# Fitting a helical minibinder to a transposase surface

A protein surface that mixes oily and charged side chains poses a double problem: a binder must cover the nonpolar groups without stranding the polar ones away from water. This site, on a transposase from Pseudomonadota, combined aromatic and aliphatic residues with arginines, mostly on helices. The starting minibinder approached it with two helices of its own. All structures and outcomes here were computed, and real binding may differ.

Target sequence: MLPFYYGKYRSIHKRFKDWCDKDIFSRLFKSVQNPDLQEVMLDSTIARAHACATGYDKDDNQAIGRSVGGITTKIHAMTDALGNPIEILLSEGKTHDSKVANLLKNVYNTKVIADRAYHSNEIRQHIQSISSEAVIPCKSNTLNHIPFDSHVYKERHLIENFFSKIKHFRRVFSRFDKTISAYIGMIKLACTFIWLLRNYFCAQNLAIFC

Starting binder: MILMKILRVLLRILEDLDDLAENEGRRRRRGRFYEEELDELEDELEGDADEFEEAVDEFFEEKEKKKKQ

Predicted structure:
Amino acid sequence: MLPFYYGKYRSIHKRFKDWCDKDIFSRLFKSVQNPDLQEVMLDSTIARAHACATGYDKDDNQAIGRSVGGITTKIHAMTDALGNPIEILLSEGKTHDSKVANLLKNVYNTKVIADRAYHSNEIRQHIQSISSEAVIPCKSNTLNHIPFDSHVYKERHLIENFFSKIKHFRRVFSRFDKTISAYIGMIKLACTFIWLLRNYFCAQNLAIFC
Amino acid sequence: MILMKILRVLLRILEDLDDLAENEGRRRRRGRFYEEELDELEDELEGDADEFEEAVDEFFEEKEKKKKQ
Repeated sequence: MLPFYYGKYRSIHKRFKDWCDKDIFSRLFKSVQNPDLQEVMLDSTIARAHACATGYDKDDNQAIGRSVGGITTKIHAMTDALGNPIEILLSEGKTHDSKVANLLKNVYNTKVIADRAYHSNEIRQHIQSISSEAVIPCKSNTLNHIPFDSHVYKERHLIENFFSKIKHFRRVFSRFDKTISAYIGMIKLACTFIWLLRNYFCAQNLAIFC
Repeated sequence: MILMKILRVLLRILEDLDDLAENEGRRRRRGRFYEEELDELEDELEGDADEFEEAVDEFFEEKEKKKKQ
């Protein structure tokens, strides 16, 4: 006789996986967007994977620290001028310039704001190819200074605020999902919620944030 | 509005999933009471999942009708 909780958890997980496979969360996320495309902002953050059923789910928050391989996921985001999310991508390893190109695939004639970690010839060339302006500081050891609009750059705190908001979702803060599609679905759900709350009184401590 | 309904239903589903995960390491053992609470939670989750799927279908059907006009 199987444990009762095992059956229920497995059934809901399967339905959630089916929704992710049907791209439901991406379709919802796109449907709520009304971005201000005068500027877009790029940033990334790291989320730690929760101990999966392969041994870590059975322990409380015990395995803290530098676990072997420290399973993490990098969340790459693009937001509009107000810090509302437009595009989300995941990676498991070192950042690739192709992830930046994919984030920017549907934007044109805008300003692209990012921190100095995004300073590279490939990224700047891509931004130029979409008729856009790079608002990206050079790294401190750069010999050829490239000017950028420092007033526009100050708005970068808005994408930092975005990451803070989505990390209040427990399943975004710690990756519980084994597949990329399921985890990105959870992030896009959080992003959908951010869009909807933008127009209403912002309630603190929603169930997702606790 | 249908989209708000979708999000409310999904929030309930996520709360129930968190409750199940939290109870996984800690069990309430009351025999019949334990079984009845789990049955009620399972029925609630299935109903919420059904409600979610219906609301999503309705939402995208309404969007398709507006595009035709």

## Round 1: L17M/L38I

L17M/L38I was predicted to boost binding over the starting design and became the current lead. In the binder's first helix, Leu17 had only grazed target Ile12 and Arg171, whereas the more flexible methionine settled against Ile12. In the second helix, Ile38 gave up leucine's contact with target Phe4. The methionine's packing plausibly outweighed that loss, though neither mutation was tested alone.

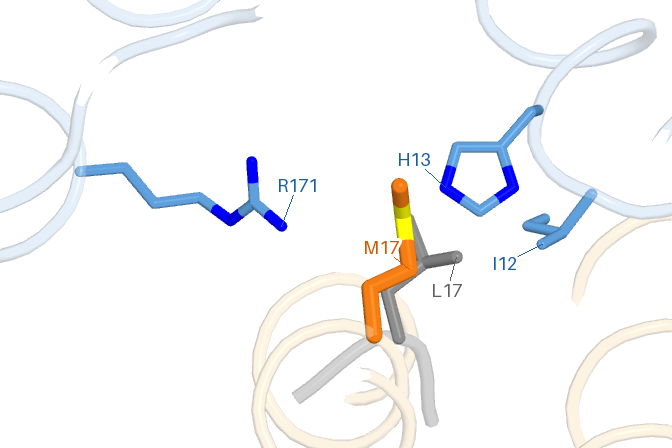
L17M near target Ile12, His13 and Arg171, with the old side chain gray, the new one orange and target residues blue. Dashes in these pictures mark polar contacts in a single prediction; some don't hold up in repeat predictions, and the text doesn't count them.

## Round 2: L10F/F52G

L10F/F52G underperformed the current lead in silico. Phe10 kept leucine's contacts with target Phe25 and Leu189 and added Trp19. Glycine, however, erased binder Phe52's packing against target Trp19 and Ile24, and may also have loosened the second helix.

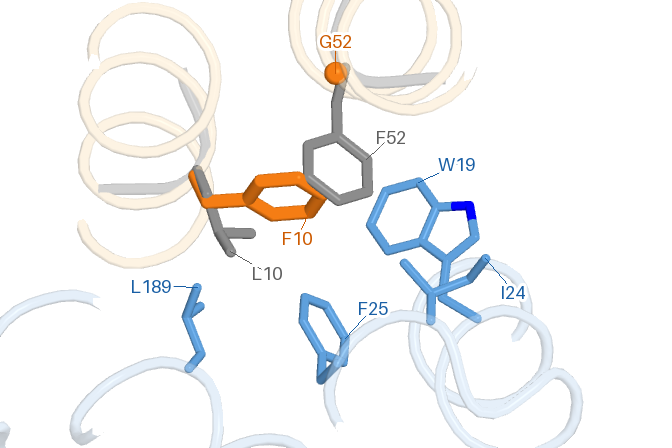
L10F/F52G with target Trp19, Ile24, Phe25 and Leu189.

## Round 3: E53M/K63H

E53M/K63H was predicted to diminish binding sharply, and the binder could not be placed reliably. Binder Glu53 had formed a salt bridge with target Arg15 while hydrogen bonding to and packing against Trp19. Binder Lys63 had hydrogen bonded to the backbone of target Ser31. Methionine lacks glutamate's charge and histidine lacks lysine's reach, so either could have mattered.

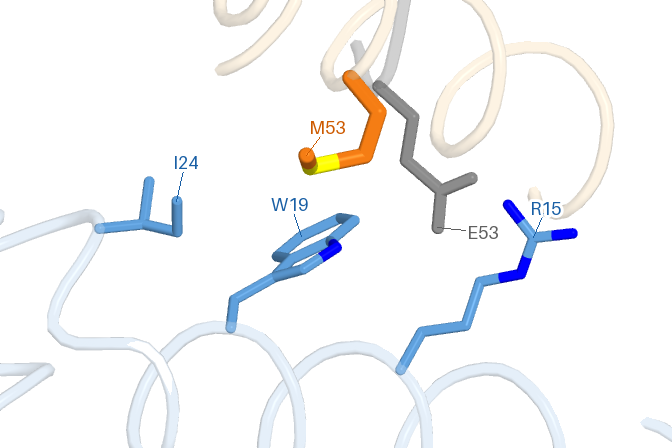
E53M beside target Arg15, Trp19 and Ile24.

## Round 4: L7R/E53H

L7R/E53H underperformed badly in silico, leaving the complex's geometry uncertain. Binder Leu7 had rested on target Thr192, Phe193 and Leu196, a largely nonpolar patch probably unsuited to arginine. Histidine at 53 also removed the negative charge facing target Arg15.

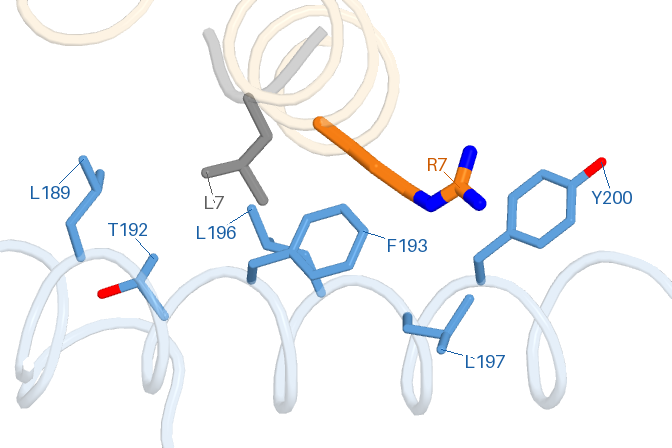
L7R among target residues including Thr192, Phe193 and Leu196.

## Round 5: D18A/F59Y

Predicted binding rose with D18A/F59Y, which became the current lead. Tyr59 retained phenylalanine's packing on target Leu28 and Ser31 and added hydrogen bonds to Ser31, including its backbone. Ala18 surrendered aspartate's salt bridges to target Arg170 and Arg171, so these were evidently dispensable here. The binder also shifted, bringing its Met17 against target Phe173 and Phe176. Tyrosine's hydroxyl was an appealing explanation, but not an isolated one.

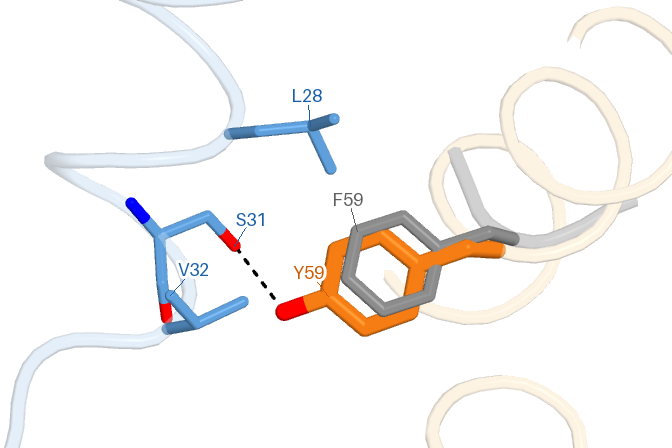
F59Y with target Leu28, Ser31 and Val32.

## Round 6: L7M/L20M/E42D

L7M/L20M/E42D left predicted binding about the same, and the current lead stayed. As the binder shifted, Met7 kept target Phe193 but exchanged Leu196, Leu197 and Tyr200 for Leu189 and Thr192. Met20, like its predecessor, only brushed the target, while Asp42 moved against target Lys8. Gains and losses apparently balanced.

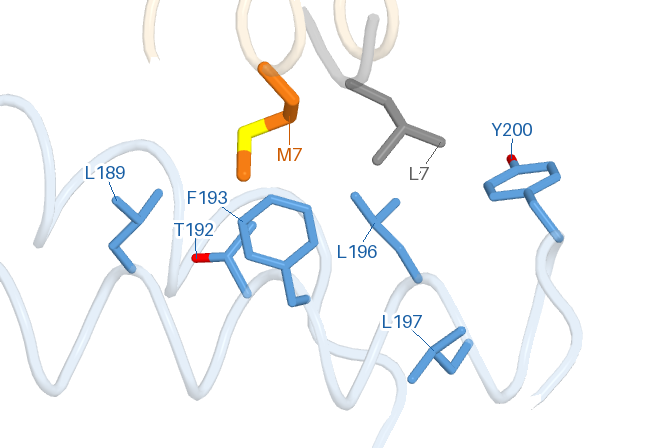
L7M near target Leu189, Thr192, Phe193, Leu196, Leu197 and Tyr200.

## Round 7: I6F/D50G

A steep fall in predicted binding followed I6F/D50G, and no dependable binding mode emerged. Binder Ile6 had lightly touched target Leu28 and Leu196, where a ring might not fit. Glycine removed binder Asp50's salt bridge to target Arg15 and may have weakened the helix.

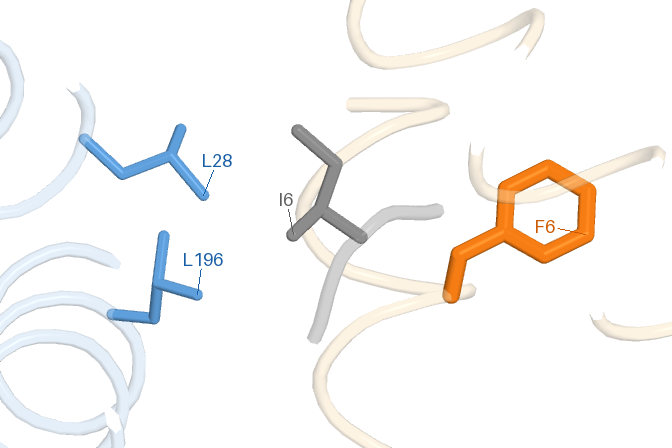
I6F, overlaid on the earlier design's pose, with target Leu28 and Leu196.

## Round 8: M4F/E24W/E53V

M4F/E24W/E53V greatly underperformed in silico. Phe4 packed on target Tyr200 as methionine had, and Trp24 traded a salt bridge with target Arg175 for packing on Tyr9. Val53 still touched target Trp19 but lost both the hydrogen bond to it and the salt bridge to Arg15, suggesting that nonpolar contact alone was insufficient there.

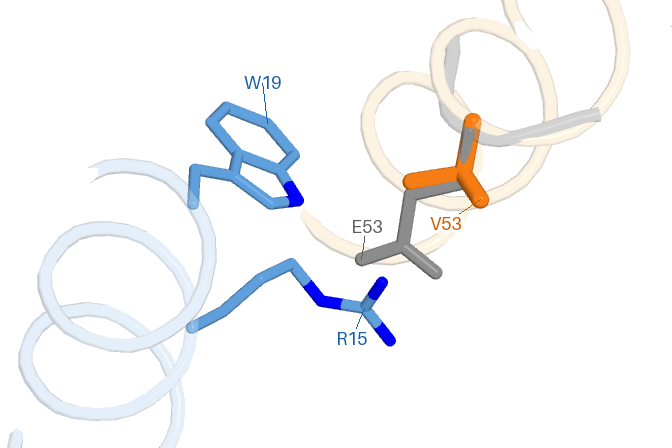
E53V facing target Arg15 and Trp19.

## Round 9: D50N/F52A

D50N/F52A was expected to diminish binding severely, with the binder's placement unresolved. Asparagine resembles binder Asp50 in shape but lacks the charge that paired with target Arg15. Alanine removed the ring of binder Phe52, which had spanned target Trp19, Phe25 and Leu28. Either loss could have been responsible.

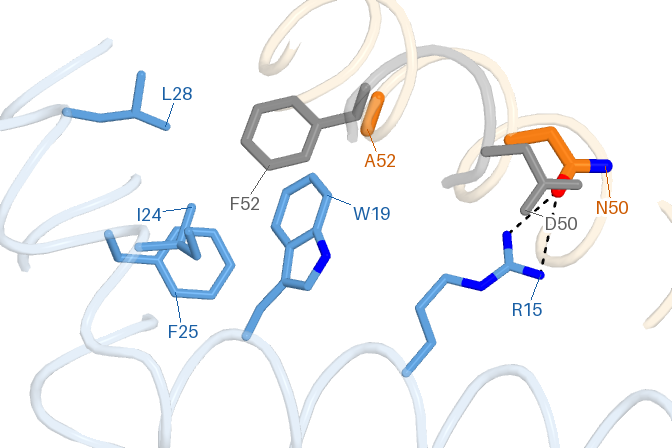
D50N/F52A with target Arg15, Trp19, Ile24, Phe25 and Leu28.

## Round 10: A49L/E53M/Y59V

In silico, A49L/E53M/Y59V underperformed by a wide margin. Leu49 kept target Trp19 but swapped Arg15 for Ile12. Met53 packed on target Trp19 and Ile24 without glutamate's polar bonds, and Val59 scarcely reached target Ser31, losing tyrosine's hydrogen bonds and its contact with Leu28. The added hydrophobic packing apparently could not compensate.

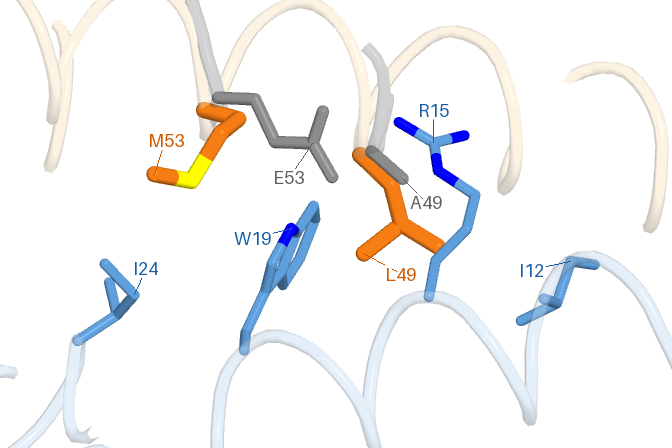
A49L/E53M beside target Ile12, Arg15, Trp19 and Ile24.

## Round 11: A18I/F60W

A18I/F60W was predicted to diminish binding. Ile18 packed more fully on target Val172 than alanine had. Trp60, late in the second helix, retained target Arg27 and Ser31 but lost phenylalanine's contact with Leu28. Binder Leu7 also lost target Leu197 and Tyr200, so the bulkier residues may have disturbed the wider fit.

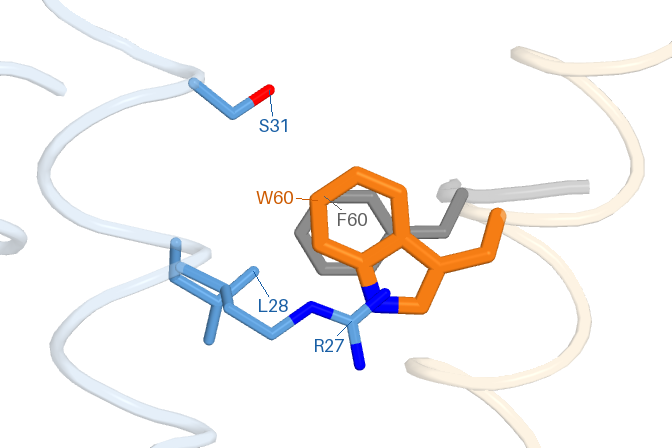
F60W against target Arg27, Leu28 and Ser31.

## Round 12: F52I/Y59N

Modelled binding dropped heavily with F52I/Y59N, which gave no trustworthy arrangement of the complex. Isoleucine is nonpolar, but probably could not cover target Trp19, Phe25 and Leu28 as binder Phe52 had. Asparagine can hydrogen bond, but lacks the length and ring that let binder Tyr59 engage both target Leu28 and Ser31.

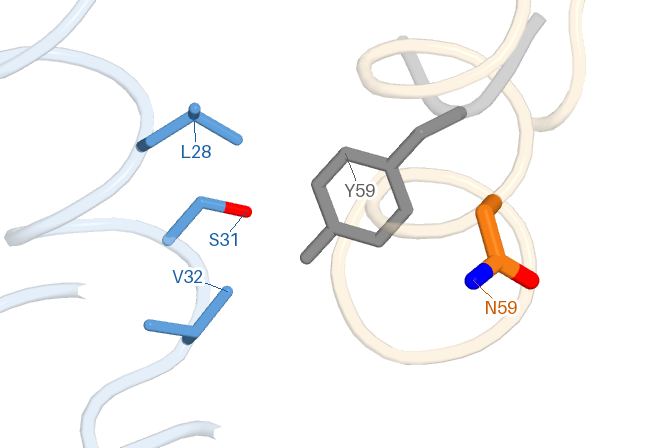
Y59N, overlaid on the earlier design's pose, with target Leu28, Ser31 and Val32.

## Round 13: E24N/L45F

E24N/L45F performed on a par with the current lead in silico and was not kept. Asn24 dropped the salt bridge to target Arg175, although the backbone of binder Ala21 gained a hydrogen bond to that arginine. Phe45 kept target Ile12 and added Arg15, with no net benefit.

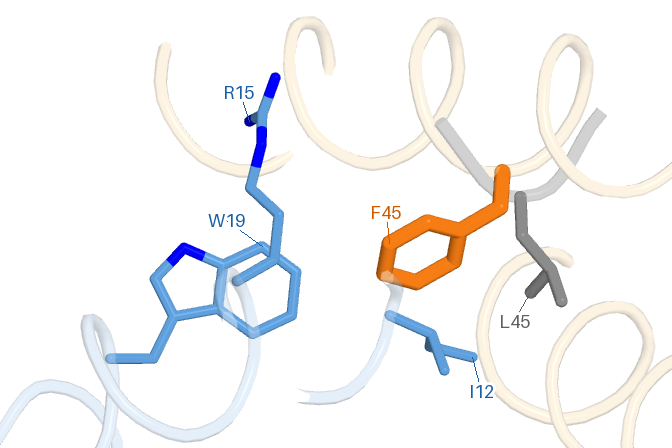
L45F near target Ile12, Arg15 and Trp19.

## Round 14: L10M/E24R

Predicted binding hardly changed with L10M/E24R, so the current lead remained. Met10 reached beyond leucine's partner, target Leu189, to Trp19 and Phe25. Arg24 lost the salt bridge to target Arg175, and the binder shifted away from target Phe169, Phe173 and Tyr200, perhaps offsetting the gain.

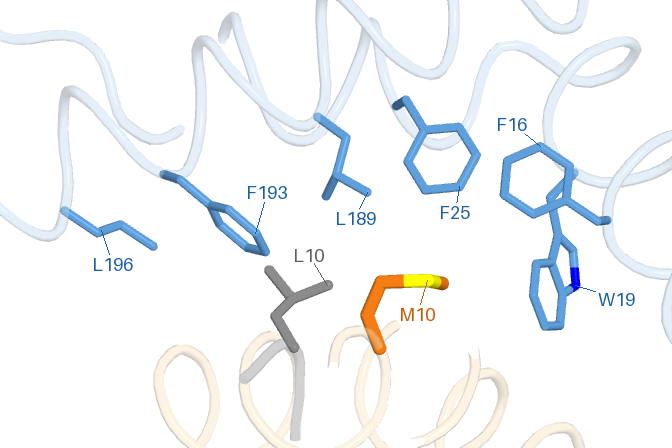
L10M among target residues including Trp19, Phe25 and Leu189.

## Round 15: L7M/L10M/L45A

L7M/L10M/L45A outperformed the current lead in silico and replaced it. Met7 held target Phe193 and Leu196 while releasing Leu197 and Tyr200. Met10 added target Phe16 and Phe25 to Leu189, and the small Ala45 still touched target Ile12. The binder shifted, bringing its Leu3 and Ile6 against target Val32 and Leu28, respectively. Each methionine had appeared separately in a neutral variant, so the gain may have come from their pairing, the smaller residue at 45, or both.

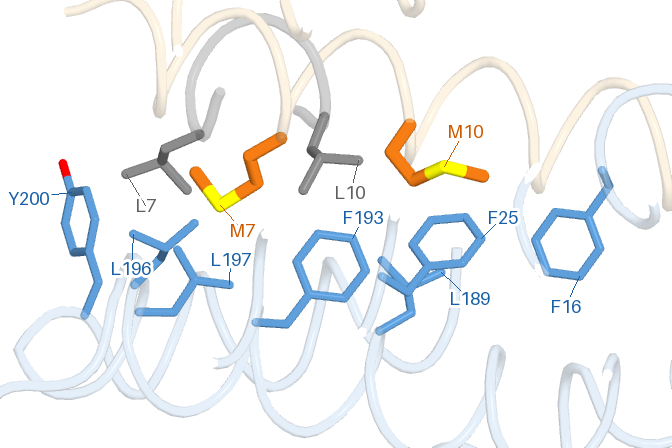
L7M/L10M with target residues including Phe16, Phe25, Leu189, Phe193 and Leu196.

## Round 16: M7Q/E15H/F52N

M7Q/E15H/F52N was predicted to diminish binding drastically, and the binder found no convincing position. Binder Glu15 had made no lasting target contact. The likelier causes were the polar amides replacing Met7, which had faced target Phe193 and Leu196, and Phe52, which had faced target Trp19, Ile24 and Phe25.

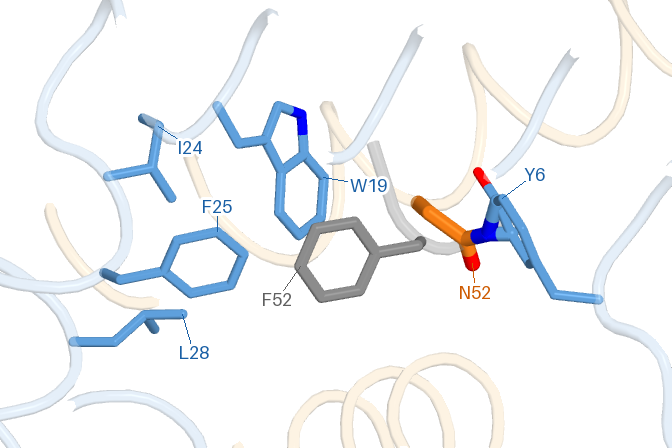
F52N near target Tyr6, Trp19, Ile24, Phe25 and Leu28.

## The resulting design

The best design came from round 15 and carried L7M/L10M/L17M/D18A/L38I/L45A/F59Y. It far outperformed the starting binder in silico, with a confidently predicted interface.

Final binder: MILMKIMRVMLRILEDMADLAENEGRRRRRGRFYEEEIDELEDEAEGDADEFEEAVDEYFEEKEKKKKQ

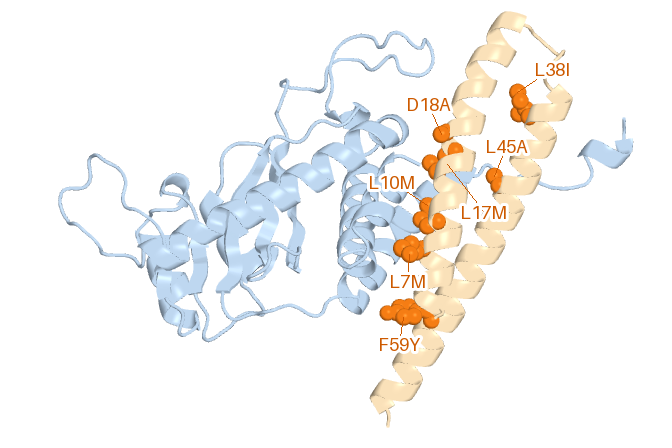
The whole final complex, with the target pale blue, the binder pale orange and side chains differing from the start as orange spheres.

## What this target wants

The predictions favored flexible, nonpolar side chains on the binder's first helix: Met7 on target Phe193 and Leu196, Met10 on Phe16, Phe25 and Leu189, and Met17 on Ile12, His13 and Phe16. Binder Leu3, Ile6, Leu11 and Ile13 completed that face.

On the second helix, they favored acidic Asp50 and Glu53 facing target Arg15, joined by binder Glu46, with Glu53 also hydrogen bonding to target Trp19. Aromatic rings suited three binder positions: Phe52 on target Trp19, Ile24 and Phe25, Tyr59 on Leu28 and Ser31, and Phe60 on Arg27 and Leu28. Alanine sufficed at binder positions 45 and 49, and salt bridges to target Arg170, Arg171 and Arg175 appeared dispensable.

Because mutations always came in groups, the cautions rest on patterns. The predictions argued against removing the acid at binder position 50 or 53, losing the ring at 52 or 59, or placing a charged or amide side chain at 7.